Interviewer: A valine at the start of a helix sits in the middle of this site on subunit C of the Pseudomonas Na(+)-translocating NADH-quinone reductase. The target sequence is: MTDVHGLVAGSVPAEQFDLLLEGTDIRGVKVSAALKLHLVNGLTPKEACEQTGADRSQFSLRLKSIRIVNDRVARLVKFYAIA

The starting nanobody, numbered sequentially along its chain, is: QVQLVESGGGLVQAGGSLRLSCAVSGRIPSTDDFGWFRQAPGKEREFVATIISKVGFTLYADSVKGRFTISRDTAKNMVFLQMNSLKIEDTALYYCAVLVFEDDDYPVTTKDVDYWGQGTQVTVSS

Co-folded model of the target and the binder:
């Protein structure tokens, strides 16, 4: 796992999760619910997918999408410090 | 087998609020996932909001995000839609629905609905 500061499972504020999700093209309700349970509430991927009915492979793929968006945002921060 | 009975519709001025209720009765549905759809005159039925009751996850159509809130009262077997800051374009027949998400790769559509209610009319006037 490369550096993913701010996306430790269970430590992501719900508002941060919602904003990151908006930055992706993820539209599935079950997989979105599972991602939230994992990142915001700290459930394991297995627990989150079991509770929502989300597919484990789709969960893994979409989690990478969220991490890519988060990395992009983190790299952009230096350009917004002036406004 | 599942029966969905909506109420709370009516005539309201733009900027006003309404709370729709959906009484769920009959046998327990295959899922505990609910949603609201609406159909304006001359348009197709469109998704409004959904709730995954087990985990409390909610999702909204972009057109209503920030103005509408879906909620579930499991003890009373009720689903609600709180509608604030109503606009003329919110005028529609609103349907409560039981949802089964067979294809989770696309936005929620009528294809995800297992059971429909009969609808309650919301009319927003200027």

How do they meet?

Designer: Every structure and outcome here is computed, not measured. That valine, the target's Val29, lies against the binder's Thr50, Ile52 and Phe57 in CDR2 and Phe101 in CDR3. Also in CDR3, Asp104 hydrogen-bonds to the target backbone from Gly28 to Val31. Each variant is compared with the best design so far, the reference.

Interviewer: Does V100E/D105P/T110V weaken or strengthen the association?

Designer: It weakens it, in the prediction, and no reliable pose emerges. In the reference, CDR3's Val100 and Thr110 make no steady contact, and Asp105 only grazes the target's Gln58 and Arg62. Proline might distort the loop, but the three changes can't be separated.

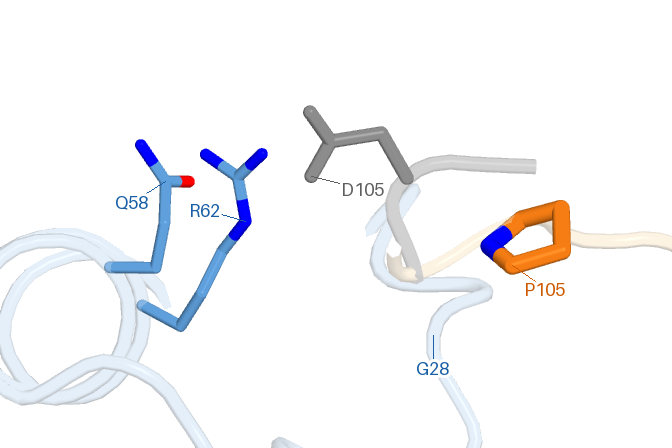
D105P laid onto the earlier pose near Gly28, Gln58 and Arg62, with the old side chain gray, the new one orange and target residues blue. The close-ups each come from a single predicted structure, whose polar contacts are dashed; the text goes by what most predictions agree on, which may be fewer bonds.

Interviewer: Would V55S/F57I/D104Q bind better or worse than the reference?

Designer: Worse, by prediction, with no dependable placement. The binder's Val55 rests on the target's Leu37, and Phe57 covers Val29, Ser32, Ala33 and Lys36. Shrinking both may cost hydrophobic contact, while glutamine removes the charge from Asp104's backbone-binding position.

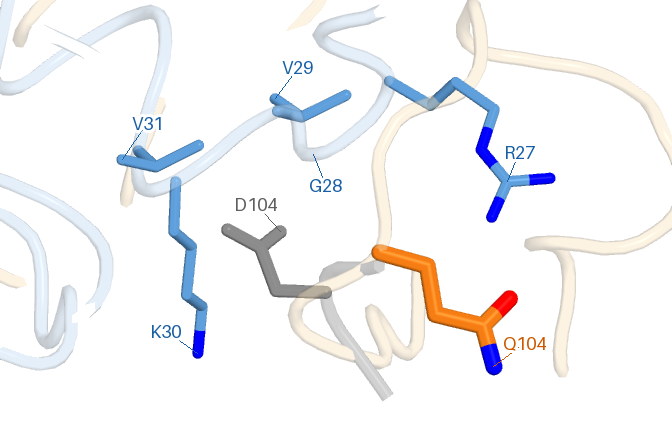
D104Q beside the target stretch from Arg27 to Val31.

Interviewer: Your verdict on T50K/D104E/V108N: help, hindrance or neither?

Designer: A predicted hindrance, and the pose is uncertain. Lysine puts a charge where Thr50 meets the target's Val29, and glutamate may be too long for Asp104's hydrogen bonds. CDR3's Val108 only brushes Val29 to begin with.

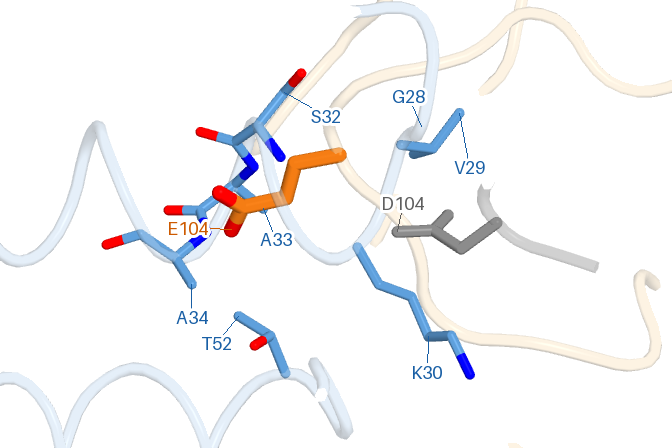
D104E laid onto the earlier pose near target Gly28, Val29 and Lys30.

Interviewer: Would P107Y disrupt binding?

Designer: No, predicted binding looks undisturbed. Pro107 in CDR3 leans on the target's Arg27; tyrosine does too, and adds a hydrogen bond. The binder's Lys54 also reaches the target's Gln51. These extra contacts bring no clear gain, so the reference stays.

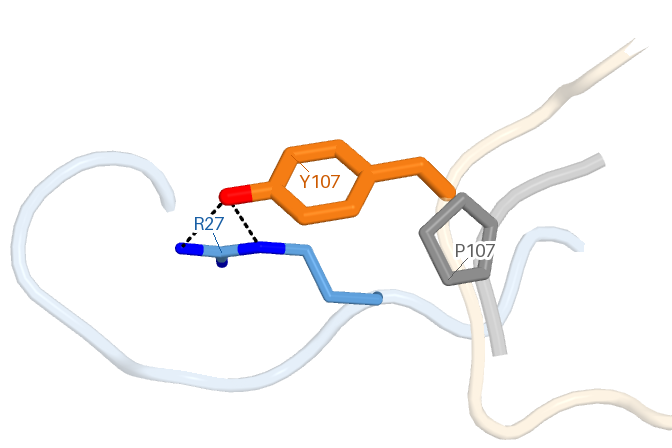
P107Y beside target Arg27.

Interviewer: Does I52T disrupt the association?

Designer: Yes, the model has it disrupted, with no convincing pose. Ile52 sits against the target's Val29. Threonine is smaller and more polar, so I infer that this spot needs a sizeable hydrophobic side chain.

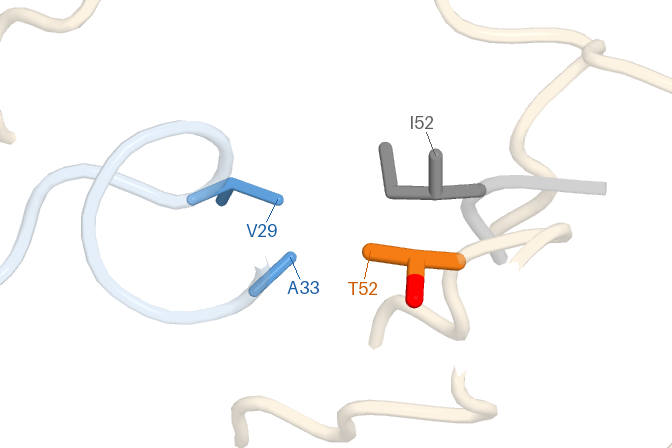
I52T near target Val29 and Ala33.

Interviewer: How would you categorise L59M/F101L for affinity?

Designer: Affinity-enhancing, as computed. CDR2's Leu59 hardly reaches the target's Val29, whereas the longer, flexible methionine settles against both Val29 and Arg27. Leu101 keeps phenylalanine's contacts with Val29 and Lys30, including the backbone hydrogen bond, and Ile52 now touches Lys30. Neither change is tested alone, and both enter the new reference.

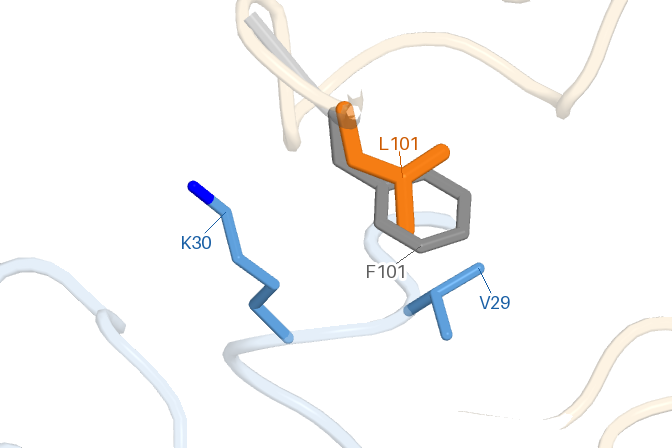
F101L against target Val29 and Lys30.

Interviewer: Does V100E/Y106E/P107W weaken or strengthen the association?

Designer: Neither, the prediction says. Glu100 stays clear of the target, Glu106 skims Arg27 much as tyrosine does, and Trp107 takes over proline's contact with that arginine. The binder's Lys65 loses a salt bridge to the target's Glu22, and Leu101 stops packing against Lys30. Nothing is carried forward.

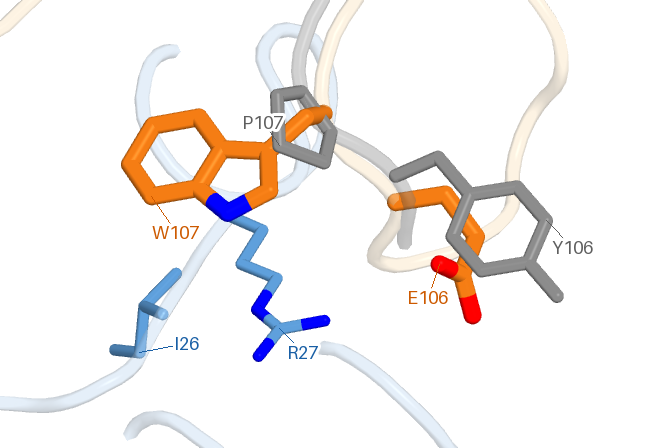
Y106E and P107W near target Ile26 and Arg27.

Interviewer: Would F57Y/M59L/D114K bind better or worse?

Designer: Much worse, in the model, which finds no trustworthy pose. It adds a hydroxyl to the ring lying on the target helix, gives up methionine's reach to Arg27 and Val29, and reverses a CDR3 charge that has no steady target partner. I can't single out a cause.

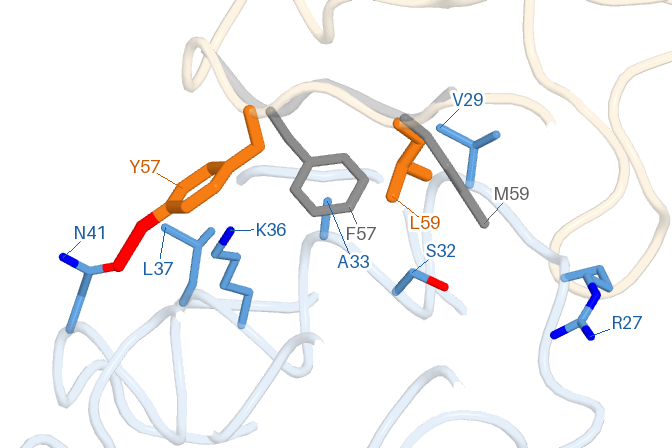
F57Y and M59L near target Arg27, Val29, Ser32, Ala33 and Lys36.

Interviewer: And your verdict on I52L/K54Q/F57A?

Designer: A large predicted hindrance, without a reliable pose. Alanine removes the ring spanning the target's Val29 to Lys36, which is my main suspect. But leucine also reshapes the contact with Val29 and Lys30, and glutamine neutralises CDR2's Lys54, loosely placed by Gln51.

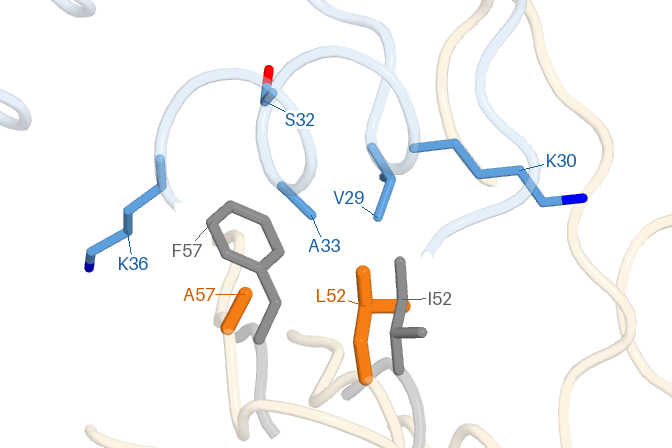
F57A and I52L near target Val29, Lys30, Ser32, Ala33 and Lys36.

Interviewer: Would F57Y/Y106E/P107W disrupt binding?

Designer: No, it enhances predicted binding and becomes the reference. Tyr57 keeps phenylalanine's helix contacts, Trp107 lies against the target's Arg27, and Glu106 now forms a salt bridge with it. CDR3's contacts shift: Asp103 meets the target's Ala54 and Asp55, while Asp104 loses its hydrogen bonds to Val29 and Lys30. All three changes appear in earlier variants that bring no gain, so context evidently matters.

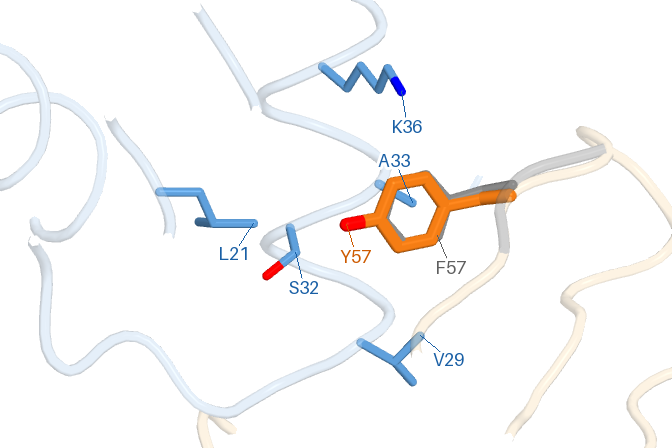
F57Y beside target Val29, Ser32, Ala33 and Lys36.

Interviewer: Does D103S/D105G/W107S disrupt the association?

Designer: Yes, severely, as modelled. In this reference Asp105 lies against the target's Ile26, bonds to the backbone of Arg27 and Gly28, and forms a salt bridge with Arg62. Glycine keeps only a faint touch. Ser103 leaves Ala54 and Asp55, Ser107 scarcely reaches Arg27, and Glu106 loses its salt bridge. A new hydrogen bond from Asp104 to the target's Asp55 backbone apparently can't compensate.

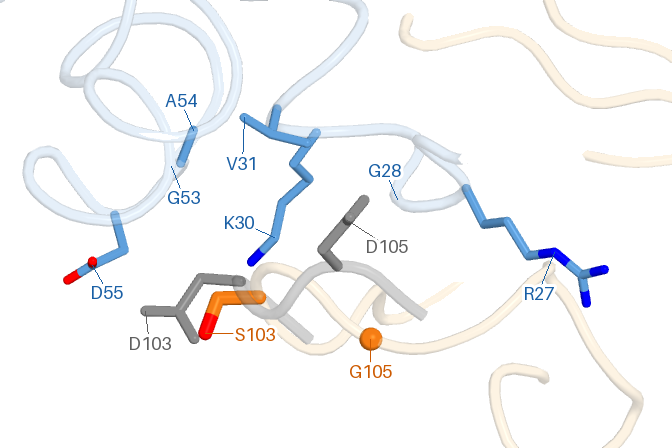
D105G and D103S near target Arg27, Gly28, Ala54 and Asp55.

Interviewer: How would you categorise E102Q?

Designer: Affinity-enhancing in the prediction, so it joins the reference. This CDR3 residue only grazes the target's Lys30, before and after, and the contacts don't explain the gain. Removing one charge from a very acidic loop might help it settle.

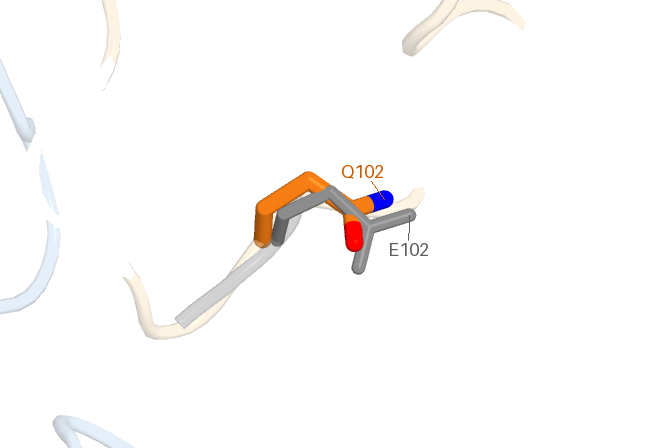
E102Q, with no target residue close enough to be drawn.

Interviewer: Does I52E/Q102Y weaken or strengthen the association?

Designer: It is expected to weaken it greatly, and no credible pose appears. A carboxylate replacing Ile52 against the target's Val29 would be costly to bury, which fits the threonine result. The bulky tyrosine at the peripheral position 102 could also contribute.

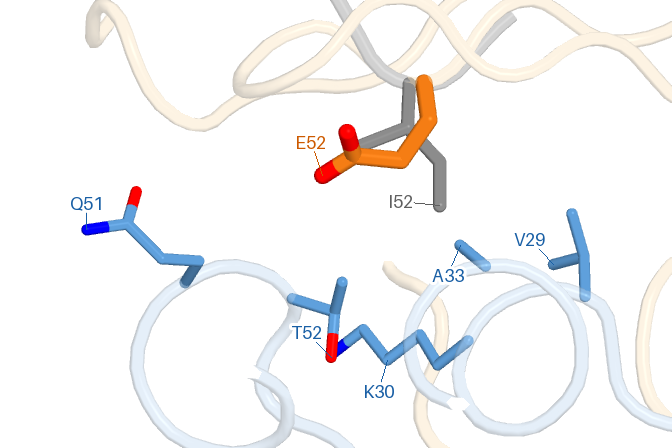
I52E laid onto the earlier pose near target Val29, Lys30 and Ala33.

Interviewer: Would K54L/Y57H/D105T bind better or worse?

Designer: Far worse, by prediction, with the pose unresolved. Histidine offers the target helix a smaller, more polar ring than Tyr57, and threonine can't reproduce Asp105's salt bridge to Arg62. Lys54 has only glancing contact with the target's Glu50 and Gln51. The blame may be shared.

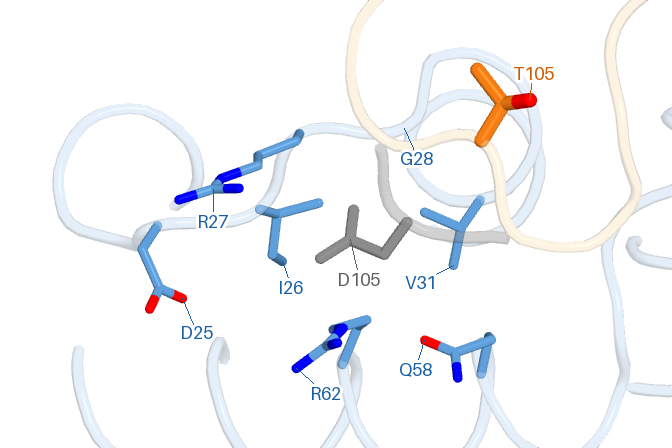
D105T laid onto the earlier pose near target Ile26, Arg27, Gly28 and Arg62.

Interviewer: What is your verdict on D103S alone?

Designer: A major hindrance, as computed. Asp103 sits against the target's Ala54 and Asp55, with a backbone hydrogen bond to the latter despite their like charges. Serine gives that up and just brushes Lys30. Asp104 moves toward Ala54 and Asp55, Asp105 loses its hold on Ile26 and the Arg27 backbone, and Ile52 leaves Lys30. I infer that Asp103 helps keep the loop in register.

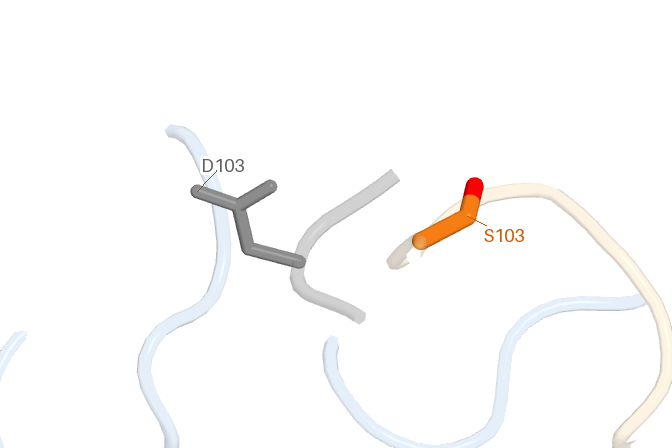
D103S with the old binder laid onto the new pose and no target residue close enough to be drawn.

Interviewer: Would I52L/D105E/K111S disrupt binding?

Designer: No, predicted binding improves, and all three enter the reference. Leu52 keeps the target's Val29 but lets go of Lys30. Glu105 trades aspartate's contacts, including the Arg62 salt bridge, for a hydrogen bond to Gln58. Position 111 in CDR3 has no steady contact either way. Meanwhile Asp104 regains its hydrogen bonds to Val29 and Lys30, and Asp103 withdraws from the like-charged Asp55. That rearrangement may be the benefit, though no single change can claim it.

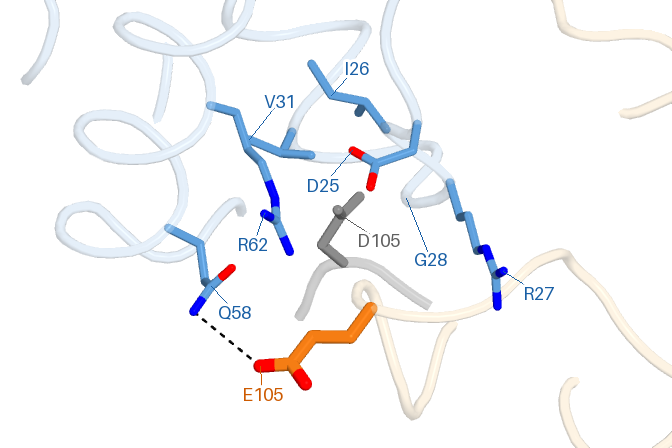
D105E near target Arg27, Gln58 and Arg62.

Interviewer: Does L52I/D104L/W107Y disrupt the association?

Designer: Yes, the prediction has it disrupted. Ile52 recovers the target's Lys30, and Tyr107 still lies on Arg27, but Leu104's side chain can't accept hydrogen bonds, and it hardly touches the target. Asp103 partly fills in at Gly28 and Val29, while Glu105 loses Gln58 and Glu106 loses its salt bridge. Removing Asp104 is the likeliest cause.

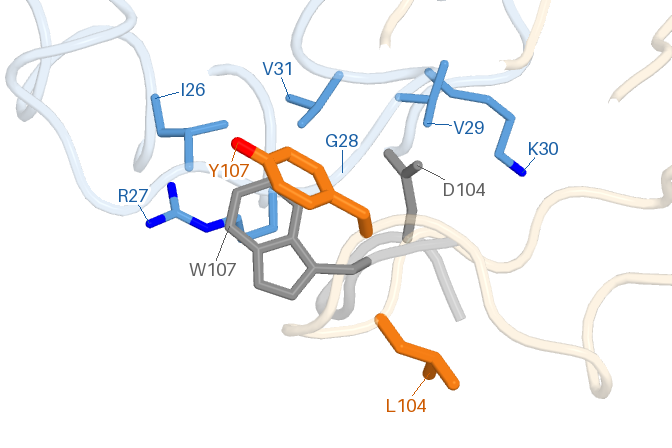
D104L and W107Y near the target stretch from Ile26 to Val31.

Interviewer: How would you categorise M59I?

Designer: Strongly affinity-reducing in the model, with no secure pose. Met59 rests on the target's Val29. Isoleucine is also hydrophobic, but shorter and branched near the backbone, so reach and shape probably matter here.

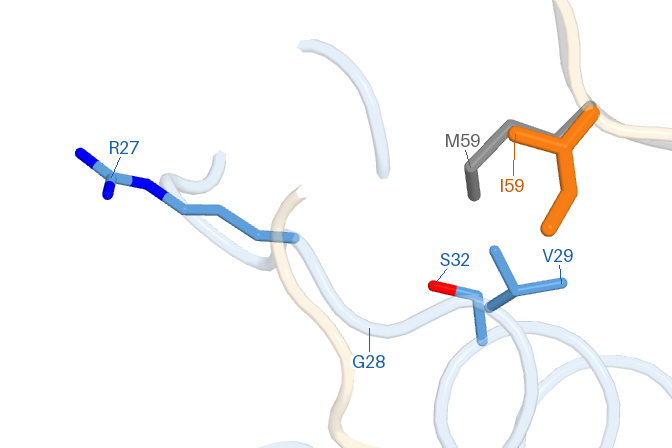
M59I laid onto the earlier pose near target Arg27, Gly28, Val29 and Ser32.

Interviewer: Which design is best overall?

Designer: The one carrying I52L/F57Y/L59M/F101L/E102Q/D105E/Y106E/P107W/K111S. It is predicted to bind far better than the start, with a confidently modelled interface. Its sequence is: QVQLVESGGGLVQAGGSLRLSCAVSGRIPSTDDFGWFRQAPGKEREFVATILSKVGYTMYADSVKGRFTISRDTAKNMVFLQMNSLKIEDTALYYCAVLVLQDDEEWVTTSDVDYWGQGTQVTVSS

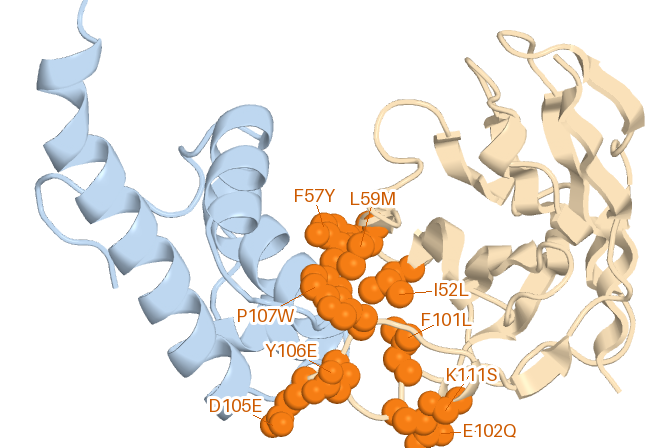
The whole final complex, with the target pale blue, the binder pale orange and side chains that differ from the start as orange spheres.

Interviewer: So what does this target want from a binder?

Designer: The predictions favor a largely hydrophobic cradle around the target's Val29: Thr50, leucine or isoleucine at 52, methionine at 59 and leucine at 101. An aromatic ring at 57, tyrosine in the best design, covers the helix out to Lys36, and Val55 meets Leu37, Gln51 and Thr52.

In CDR3 they favor Asp104 bonding to the target backbone from Gly28 to Val31. Every variant replacing it fares worse, although each has other changes too. Around it, they favor neutral Gln102, Asp103 retained, Glu105 reaching the target's Gln58, and Glu106 with Trp107 on Arg27.

They argue against polar or charged residues at 52, isoleucine at 59, serine at 103 and, less conclusively, shrinking the side chain at 57 or stripping the CDR3 loop of its other acidic contacts.